# Editing a minibinder against a DUF2281 protein

The target is a DUF2281 domain-containing protein from Chloroflexota.

Target sequence: MAVAQPSVMFYEILDFLASLPTPEQIIAFKPSETLDQRLYYLLDQNQHDALTDEERSELDEFLRMNHFMNMLKIRMREKLAAS

Starting binder: MEKEYKKLLEIAKNFVDEEDAEKIVEEILEINVDEFDFGDVDEESKKELRNELIRKLIEWNFGPGPKPKSEEEEKEYIKSSKEELKYLLKMKNQ

Predicted starting complex, target first:
């Protein structure tokens, strides 16, 4: 029974949002280079059929967090357009 | 894991109303990357298509290119990306 640790992307997003950024800061949000390198590593592991179950869950979480941030950025753009 | 997503929900309420925050978090919890519908594709090909789709979506949102402007635009991008990736895989296998 492995202890599943949420991805670094999940915590980076939580920390960012906990700082209560402005709509402009949210729209401009980009993951760190470390997260980008991690994503590349996970995708490379999959191409070589070397992805563990835990790493597969991590890729899934990248997609979920990407969707979350996309939805949030859309809402922030709508806020700015209305003001 | 569910506990962590409750934290995400509470934080999201700082930026959007509660109903919208709940909708967004429920949508991400329903994302099942194991069962992406790519049609009649073997398991190895599904793994490749899934990861390429993830790469395209992340690069679309966080990369240097144009950003999504609406939920409809994202839905259309996902749909067209699935079709493009399936086509490219078929060409690669010829």
């Amino acid at each position: 029974m492995a202890v599943a640790q949420p991805s670094v992307m999940f915590y980076e997003i939580l920390d960012f949002l906990a700082s209560l950024p402005t709509p402009e800061q949210i729209i401009a949000f980009k993951p760190s280079e470390t997260l980008d390198q991690r994503l590349y590593y996970l995708l490379d592991q999959n191409q070589h059929d070397a992805l563990t179950d835990e790493e597969r869950s991590e890729l899934d979480e990248f997609l979920r967090m990407n969707h979350f941030m996309n939805m949030l950025k859309i809402r922030m753009r709508e806020k700015l357009a209305a003001s | 894991m569910e506990k962590e997503y409750k934290k995400l929900l509470e934080i999201a309420k700082n930026f959007v109303d509660e109903e919208d925050a709940e909708k967004i978090v429920e949508e991400i919890l329903e994302i099942n990357v194991d069962e992406f519908d790519f049609g009649d594709v073997d398991e190895e090909s599904k793994k490749e298509l899934r990861n390429e789709l993830i790469r395209k979506l992340i690069e679309w949102n966080f990369g240097p290119g144009p950003k999504p402007k609406s939920e409809e635009e994202e839905k259309e991008y996902i749909k067209s990306s699935k079709e493009e990736l399936k086509y490219l895989l078929k060409m690669k296998n010829q």

Every structure and binding effect described here is a computed prediction, not a measurement.

## Helix 1 and the loop after helix 3

Q: The starting binder is the template, the best design so far. Its Tyr5, in helix 1, rests against target Phe10. What does Y5K do?

A: The predicted effect is neutral, and the template stays. Lysine finds no lasting partner, which suggests that this aromatic contact is dispensable.

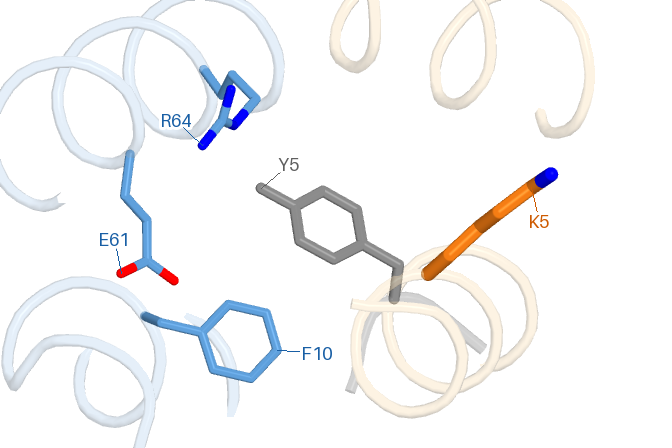
Y5K beside target Phe10, Glu61 and Arg64, with the old side chain gray, the new one orange and target residues blue. Throughout, dashed lines are the polar contacts of just the one model drawn; some don't hold up in repeat predictions, and the text doesn't count them.

Q: Binder Trp60, in the loop after helix 3, has no stable contact with the target. How does W60M fare?

A: It is expected to help, and the variant becomes the template. Methionine only grazes target Asn70, but neighbouring binder Asn61 gains a hydrogen bond to target Lys73. Removing the bulky ring may let the loop settle better.

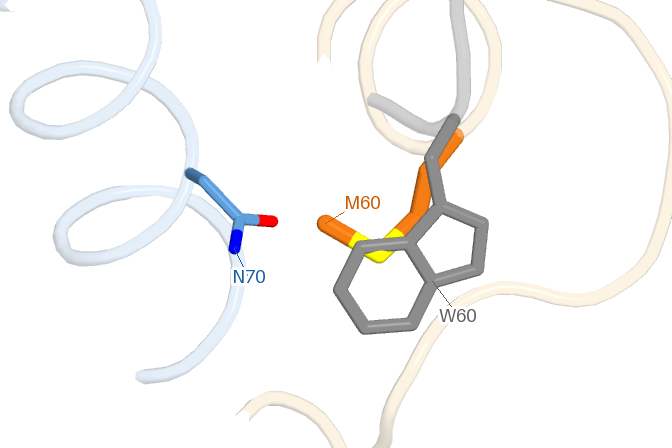
W60M with target Asn70.

Q: What if binder Met60, which brushes target Asn70, is replaced through M60I?

A: No real change is predicted, so methionine remains. Isoleucine loses the touch on Asn70 without penalty, hinting that the earlier gain came from shedding tryptophan.

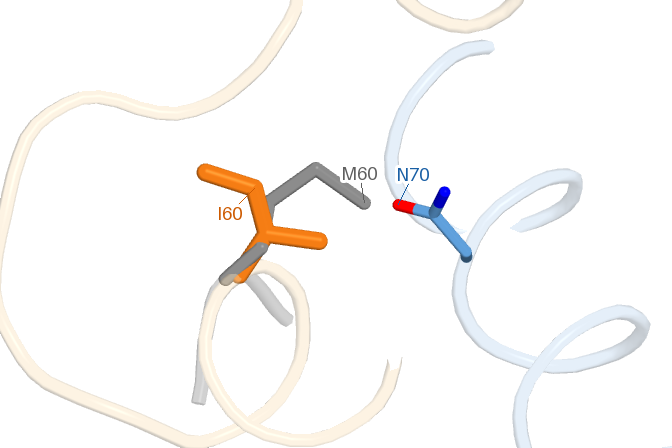
M60I with target Asn70.

## Helix 4 and other contact sites

Q: Binder Glu74, in helix 4, hydrogen-bonds to target Asn70. What follows from E74F?

A: The predicted effect is positive, and the edit joins the template. The ring lies against target His67, Met71 and Ile74. Covering this largely nonpolar patch is probably worth more than an exposed hydrogen bond, for which water competes.

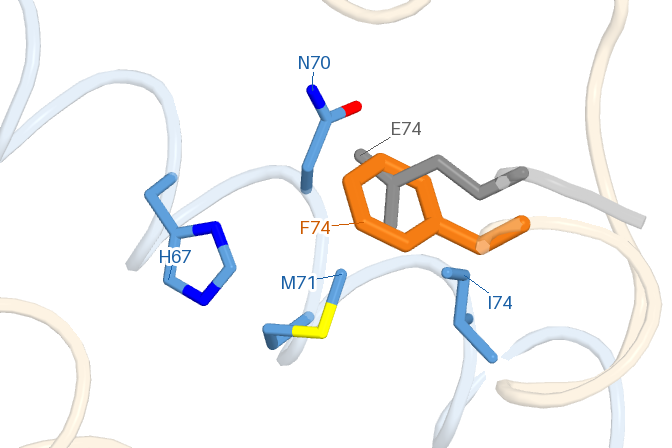
E74F with target His67, Asn70, Met71 and Ile74.

Q: Binder Phe15, in helix 1, nestles among target Leu17, Leu20, Pro21 and Ile26, with a backbone hydrogen bond to Lys79. Does F15Y matter?

A: The edit is expected neither to help nor to hurt, and is set aside. Tyrosine hydrogen-bonds to the backbone of target Leu17 but loses Pro21 and Lys79, perhaps an even trade.

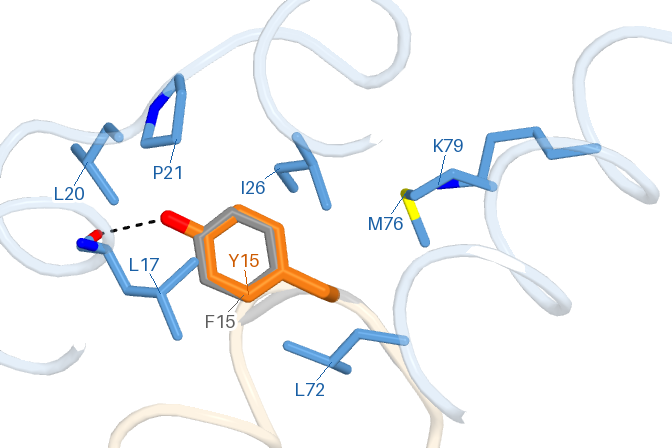
F15Y amid target residues including Leu17, Leu20, Pro21 and Ile26.

Q: Binder Ile58, in helix 3, touches target Leu39 and Asn66. What happens with I58S?

A: Predicted binding holds level, and the template is unchanged. Serine touches target Phe62 instead, while binder Phe36 and Asn51 reach target Leu63 and Leu43. These adjustments may offset the smaller side chain.

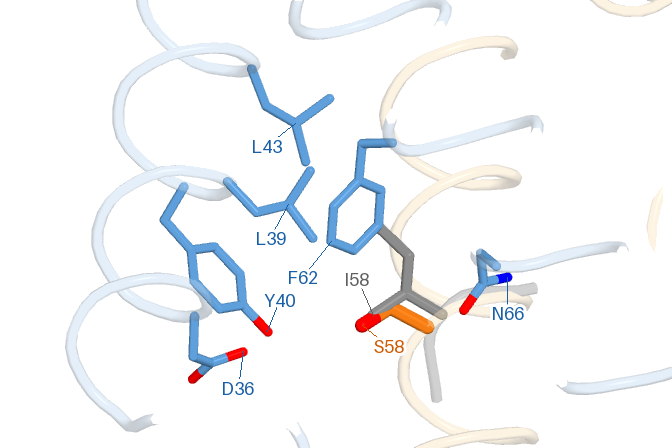
I58S amid target residues including Leu39, Leu43, Phe62 and Asn66.

## The loops and their flanking helices

Q: Binder Val33, in the loop after helix 2, contacts target Arg56, Leu59 and Leu63, and its backbone hydrogen-bonds to Asp60. How does V33I compare?

A: The predicted effect is negligible, so valine stays. Isoleucine swaps target Leu63 for Asn46 and keeps the rest; its extra carbon apparently adds little.

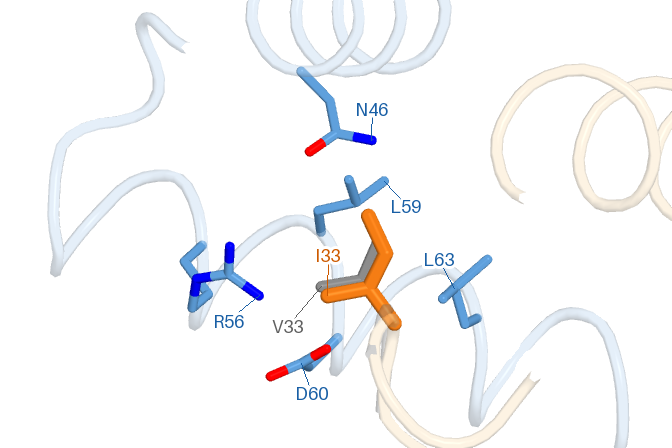
V33I with target Asn46, Arg56, Leu59, Asp60 and Leu63.

Q: In that same loop, binder Ile31 lies against target Leu63, Arg64 and His67, with a backbone hydrogen bond to Arg64. Val33 sits as before, and binder Lys67, in the loop before helix 4, touches target Arg77. What do I31S, V33D and K67F do together?

A: They are expected to hurt, and none is kept. Ser31 and Asp33 both lose hold of the target, while Phe67 still meets Arg77. Stripping the first loop of its hydrophobic side chains is a plausible cause, though no single edit can be blamed.

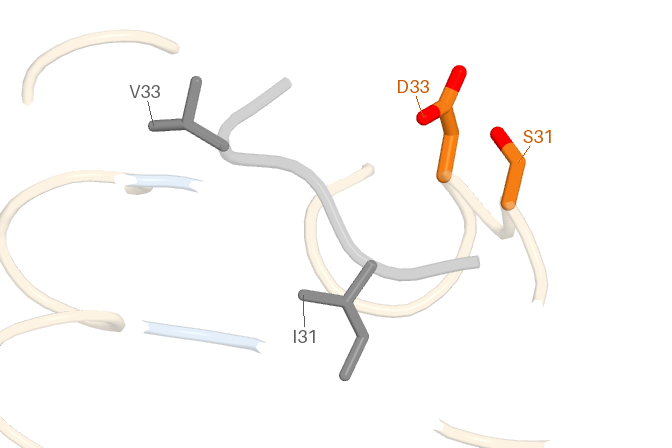
I31S and V33D, with the old binder laid onto the new pose and no target residue near enough to draw.

Q: Binder Phe15, Val33 and Ile58 still meet the target around Leu17, Leu59 and Leu39, respectively. What comes of combining F15Y, V33I and I58S?

A: The predicted effect is neutral, as for each alone, and the template stands. Tyr15 adds its bond to the target Leu17 backbone, Ile33 keeps only Leu59 and Asp60, and Ser58 touches Phe62. Gains and losses seem to cancel.

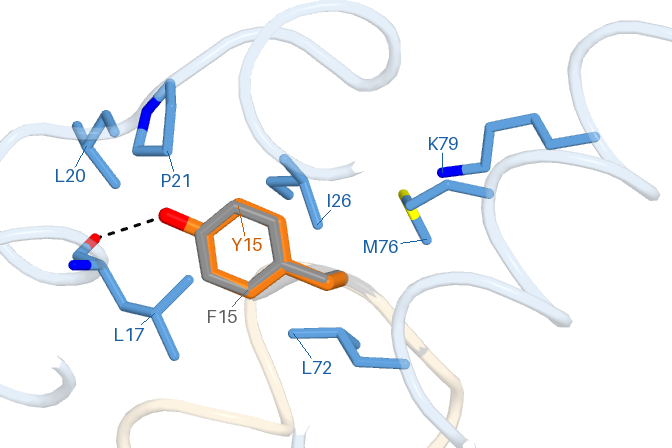
F15Y amid target residues including Leu17, Pro21, Ile26 and Lys79.

Q: Another variant combines F15Y and I58S, at the same sites, with K67E, where the binder's lysine touches target Arg77. What is the result?

A: This set is expected to help, and all three edits enter the template. Glu67 forms salt bridges with target Lys30 and Arg77. Tyr15 bonds to the Leu17 backbone and reaches Leu72 and Met76, while Ser58 touches Leu39 and Leu43 and makes a backbone hydrogen bond to Asn66. Putting an acid between two basic residues is an appealing explanation, but K67E is never tested alone.

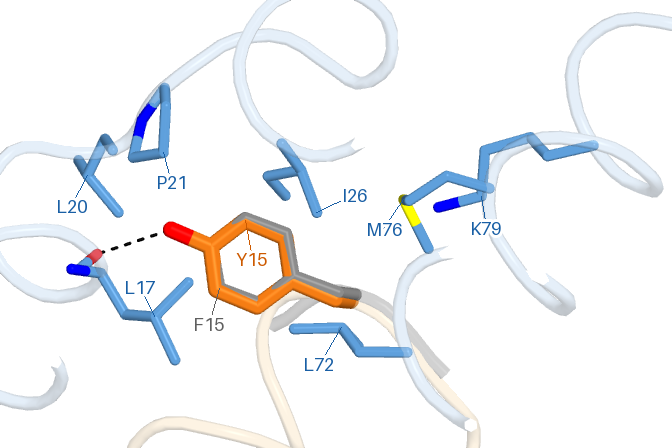
F15Y amid target residues including Leu17, Ile26, Leu72 and Met76.

Q: Binder Asp20, in helix 2, forms a salt bridge with target Arg75. Binder Ile54, in helix 3, contacts target Leu59 and Leu63, and the backbone of Met60 now hydrogen-bonds to target Asn66. How do D20T, I54Y and M60I fare?

A: The predicted effect is strongly negative, and the variant is dropped. Thr20 touches Arg75 without the salt bridge, Tyr54 keeps both leucines and hydrogen-bonds to target Asp60, and Ile60 retains the backbone bond. M60I was neutral in an earlier template, so suspicion falls on the lost charge pair, the larger ring, or both.

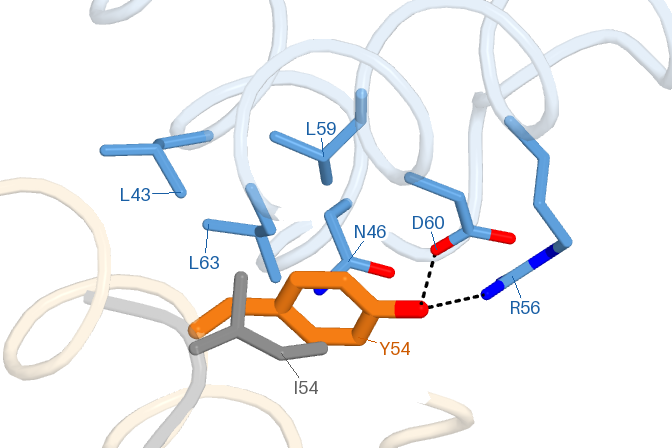
I54Y amid target residues including Leu59, Asp60 and Leu63.

## Around the target's long helix

Q: Binder Leu57, in helix 3, engages the target only through a backbone hydrogen bond to Asn66. What does L57W bring?

A: It is expected to hurt, so leucine stays. Tryptophan keeps the bond and adds target Leu63 and His67, yet binder Tyr5 and Leu8 lose target Phe10 and Leu14. The large ring may nudge the whole binder out of its fit.

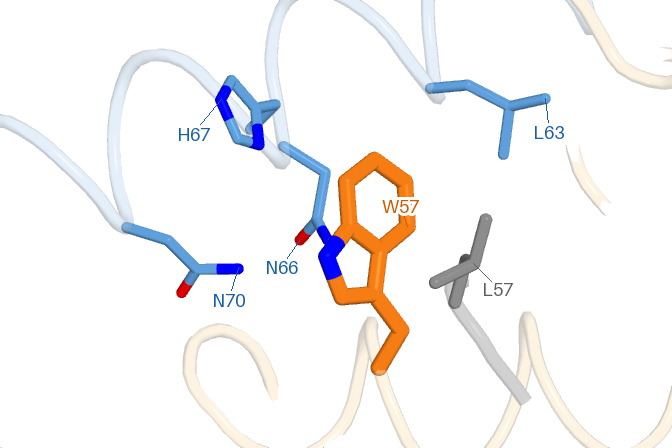
L57W with target Leu63, Asn66, His67 and Asn70.

Q: Binder Val33 now touches target Asp60 and Leu63, its backbone still bonded to Asp60. What about V33N?

A: Little difference is predicted, and valine is retained. Asparagine makes no persistent contact, so this position's grip seems optional. The earlier setback with I31S, V33D and K67F may therefore owe more to the other edits or to aspartate's charge.

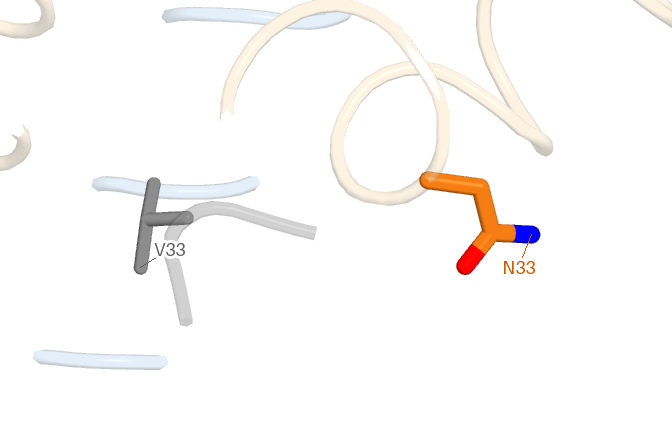
V33N, with the old binder laid onto the new pose and no target residue within drawing range.

Q: Binder Glu27, in helix 2, hydrogen-bonds to target His67. What is the effect of E27F?

A: The edit is expected to hurt badly and is rejected. Phenylalanine touches target Met71 in place of that bond, and binder Glu4 and Tyr5 lose contacts far away. The polar partner for His67 may matter, or the ring may crowd a patch that binder Phe74 already covers.

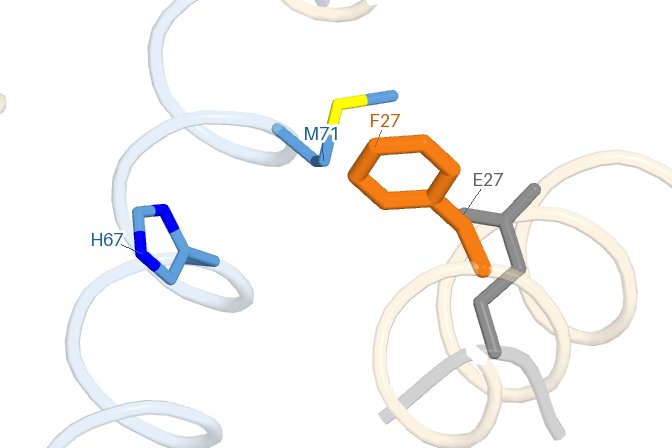
E27F with target His67 and Met71.

Q: Binder Leu57 still offers just its backbone bond to target Asn66. How does L57I perform?

A: The predicted effect is about nil, leaving the template as it is. The bond survives, and a side chain of leucine's size seems to fit where tryptophan does not.

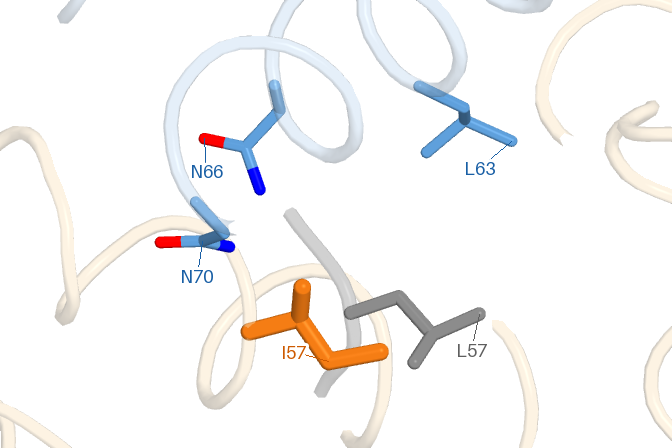
L57I with target Leu63, Asn66 and Asn70.

Q: Binder Glu71, in helix 4, touches target Met71 and forms a salt bridge with Arg75. What does E71M change?

A: The predicted effect is negative, so glutamate stays. Methionine preserves the contact with target Met71 but cannot pair with Arg75, which probably accounts for the loss.

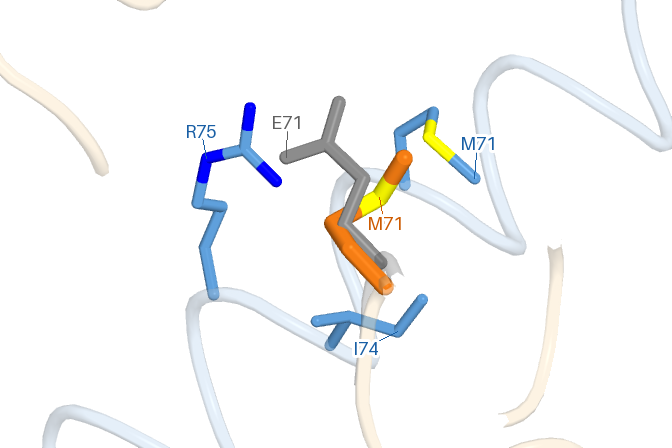
E71M with target Met71, Ile74 and Arg75.

## Helix 1 and the Phe10 patch

Q: Binder Leu8, in helix 1, sits among target Phe10, Leu14, Met65 and Phe68. What happens with L8N?

A: A large negative effect is predicted, and the edit is discarded. Asparagine only skims Phe10, Met65 and Phe68, and binder Glu4 and Tyr5 lose contacts too. A polar amide in this oily pocket likely gives up water without finding partners, loosening the helix's hold.

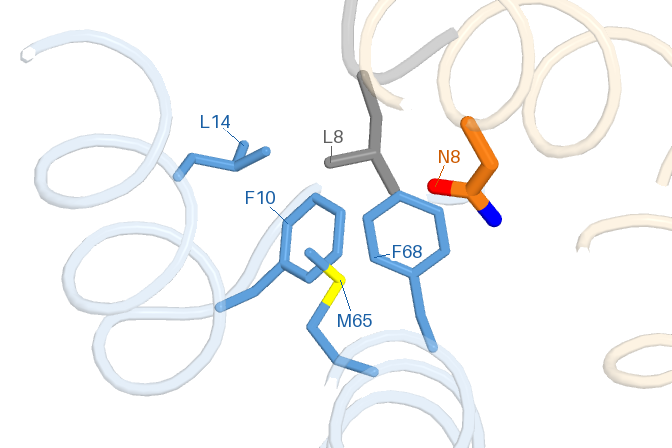
L8N with target Phe10, Leu14, Met65 and Phe68.

## What this target wants

The best design carries F15Y, I58S, W60M, K67E and E74F. It is predicted to bind far better than the starting binder, with a confidently modelled interface.

Its sequence: MEKEYKKLLEIAKNYVDEEDAEKIVEEILEINVDEFDFGDVDEESKKELRNELIRKLSEMNFGPGPEPKSEEEFKEYIKSSKEELKYLLKMKNQ

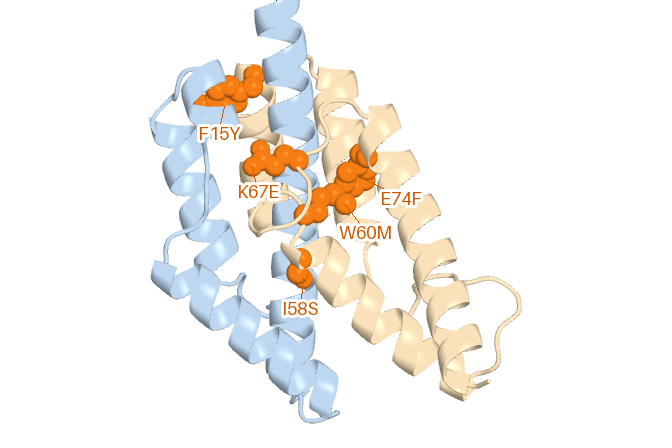
The final complex, with the target pale blue, the binder pale orange and side chains that differ from the start as orange spheres.

The predictions favor hydrophobic side chains over the target's nonpolar patches: binder Leu8 in the pocket formed by Phe10, Leu14, Met65 and Phe68, either phenylalanine or tyrosine at 15 near Leu17 and Ile26, and Phe74 over His67 and Met71. Binder Ile31 and Ile54 cover target Leu63 and look worth keeping, although they are edited only in combinations.

They also favor well-placed acids: binder Glu27 facing target His67 and Glu71 facing Arg75. With less certainty, the same goes for Asp20 at Arg75 and Glu67 between Lys30 and Arg77.

Binder positions 57 and 60, whose backbones bond to target Asn66, suit medium-sized nonpolar side chains, while 5, 33 and 58 tolerate the single edits tried. The predictions argue against tryptophan at 57 or 60, a polar residue at 8, and trading the glutamates at 27 or 71 for hydrophobic residues.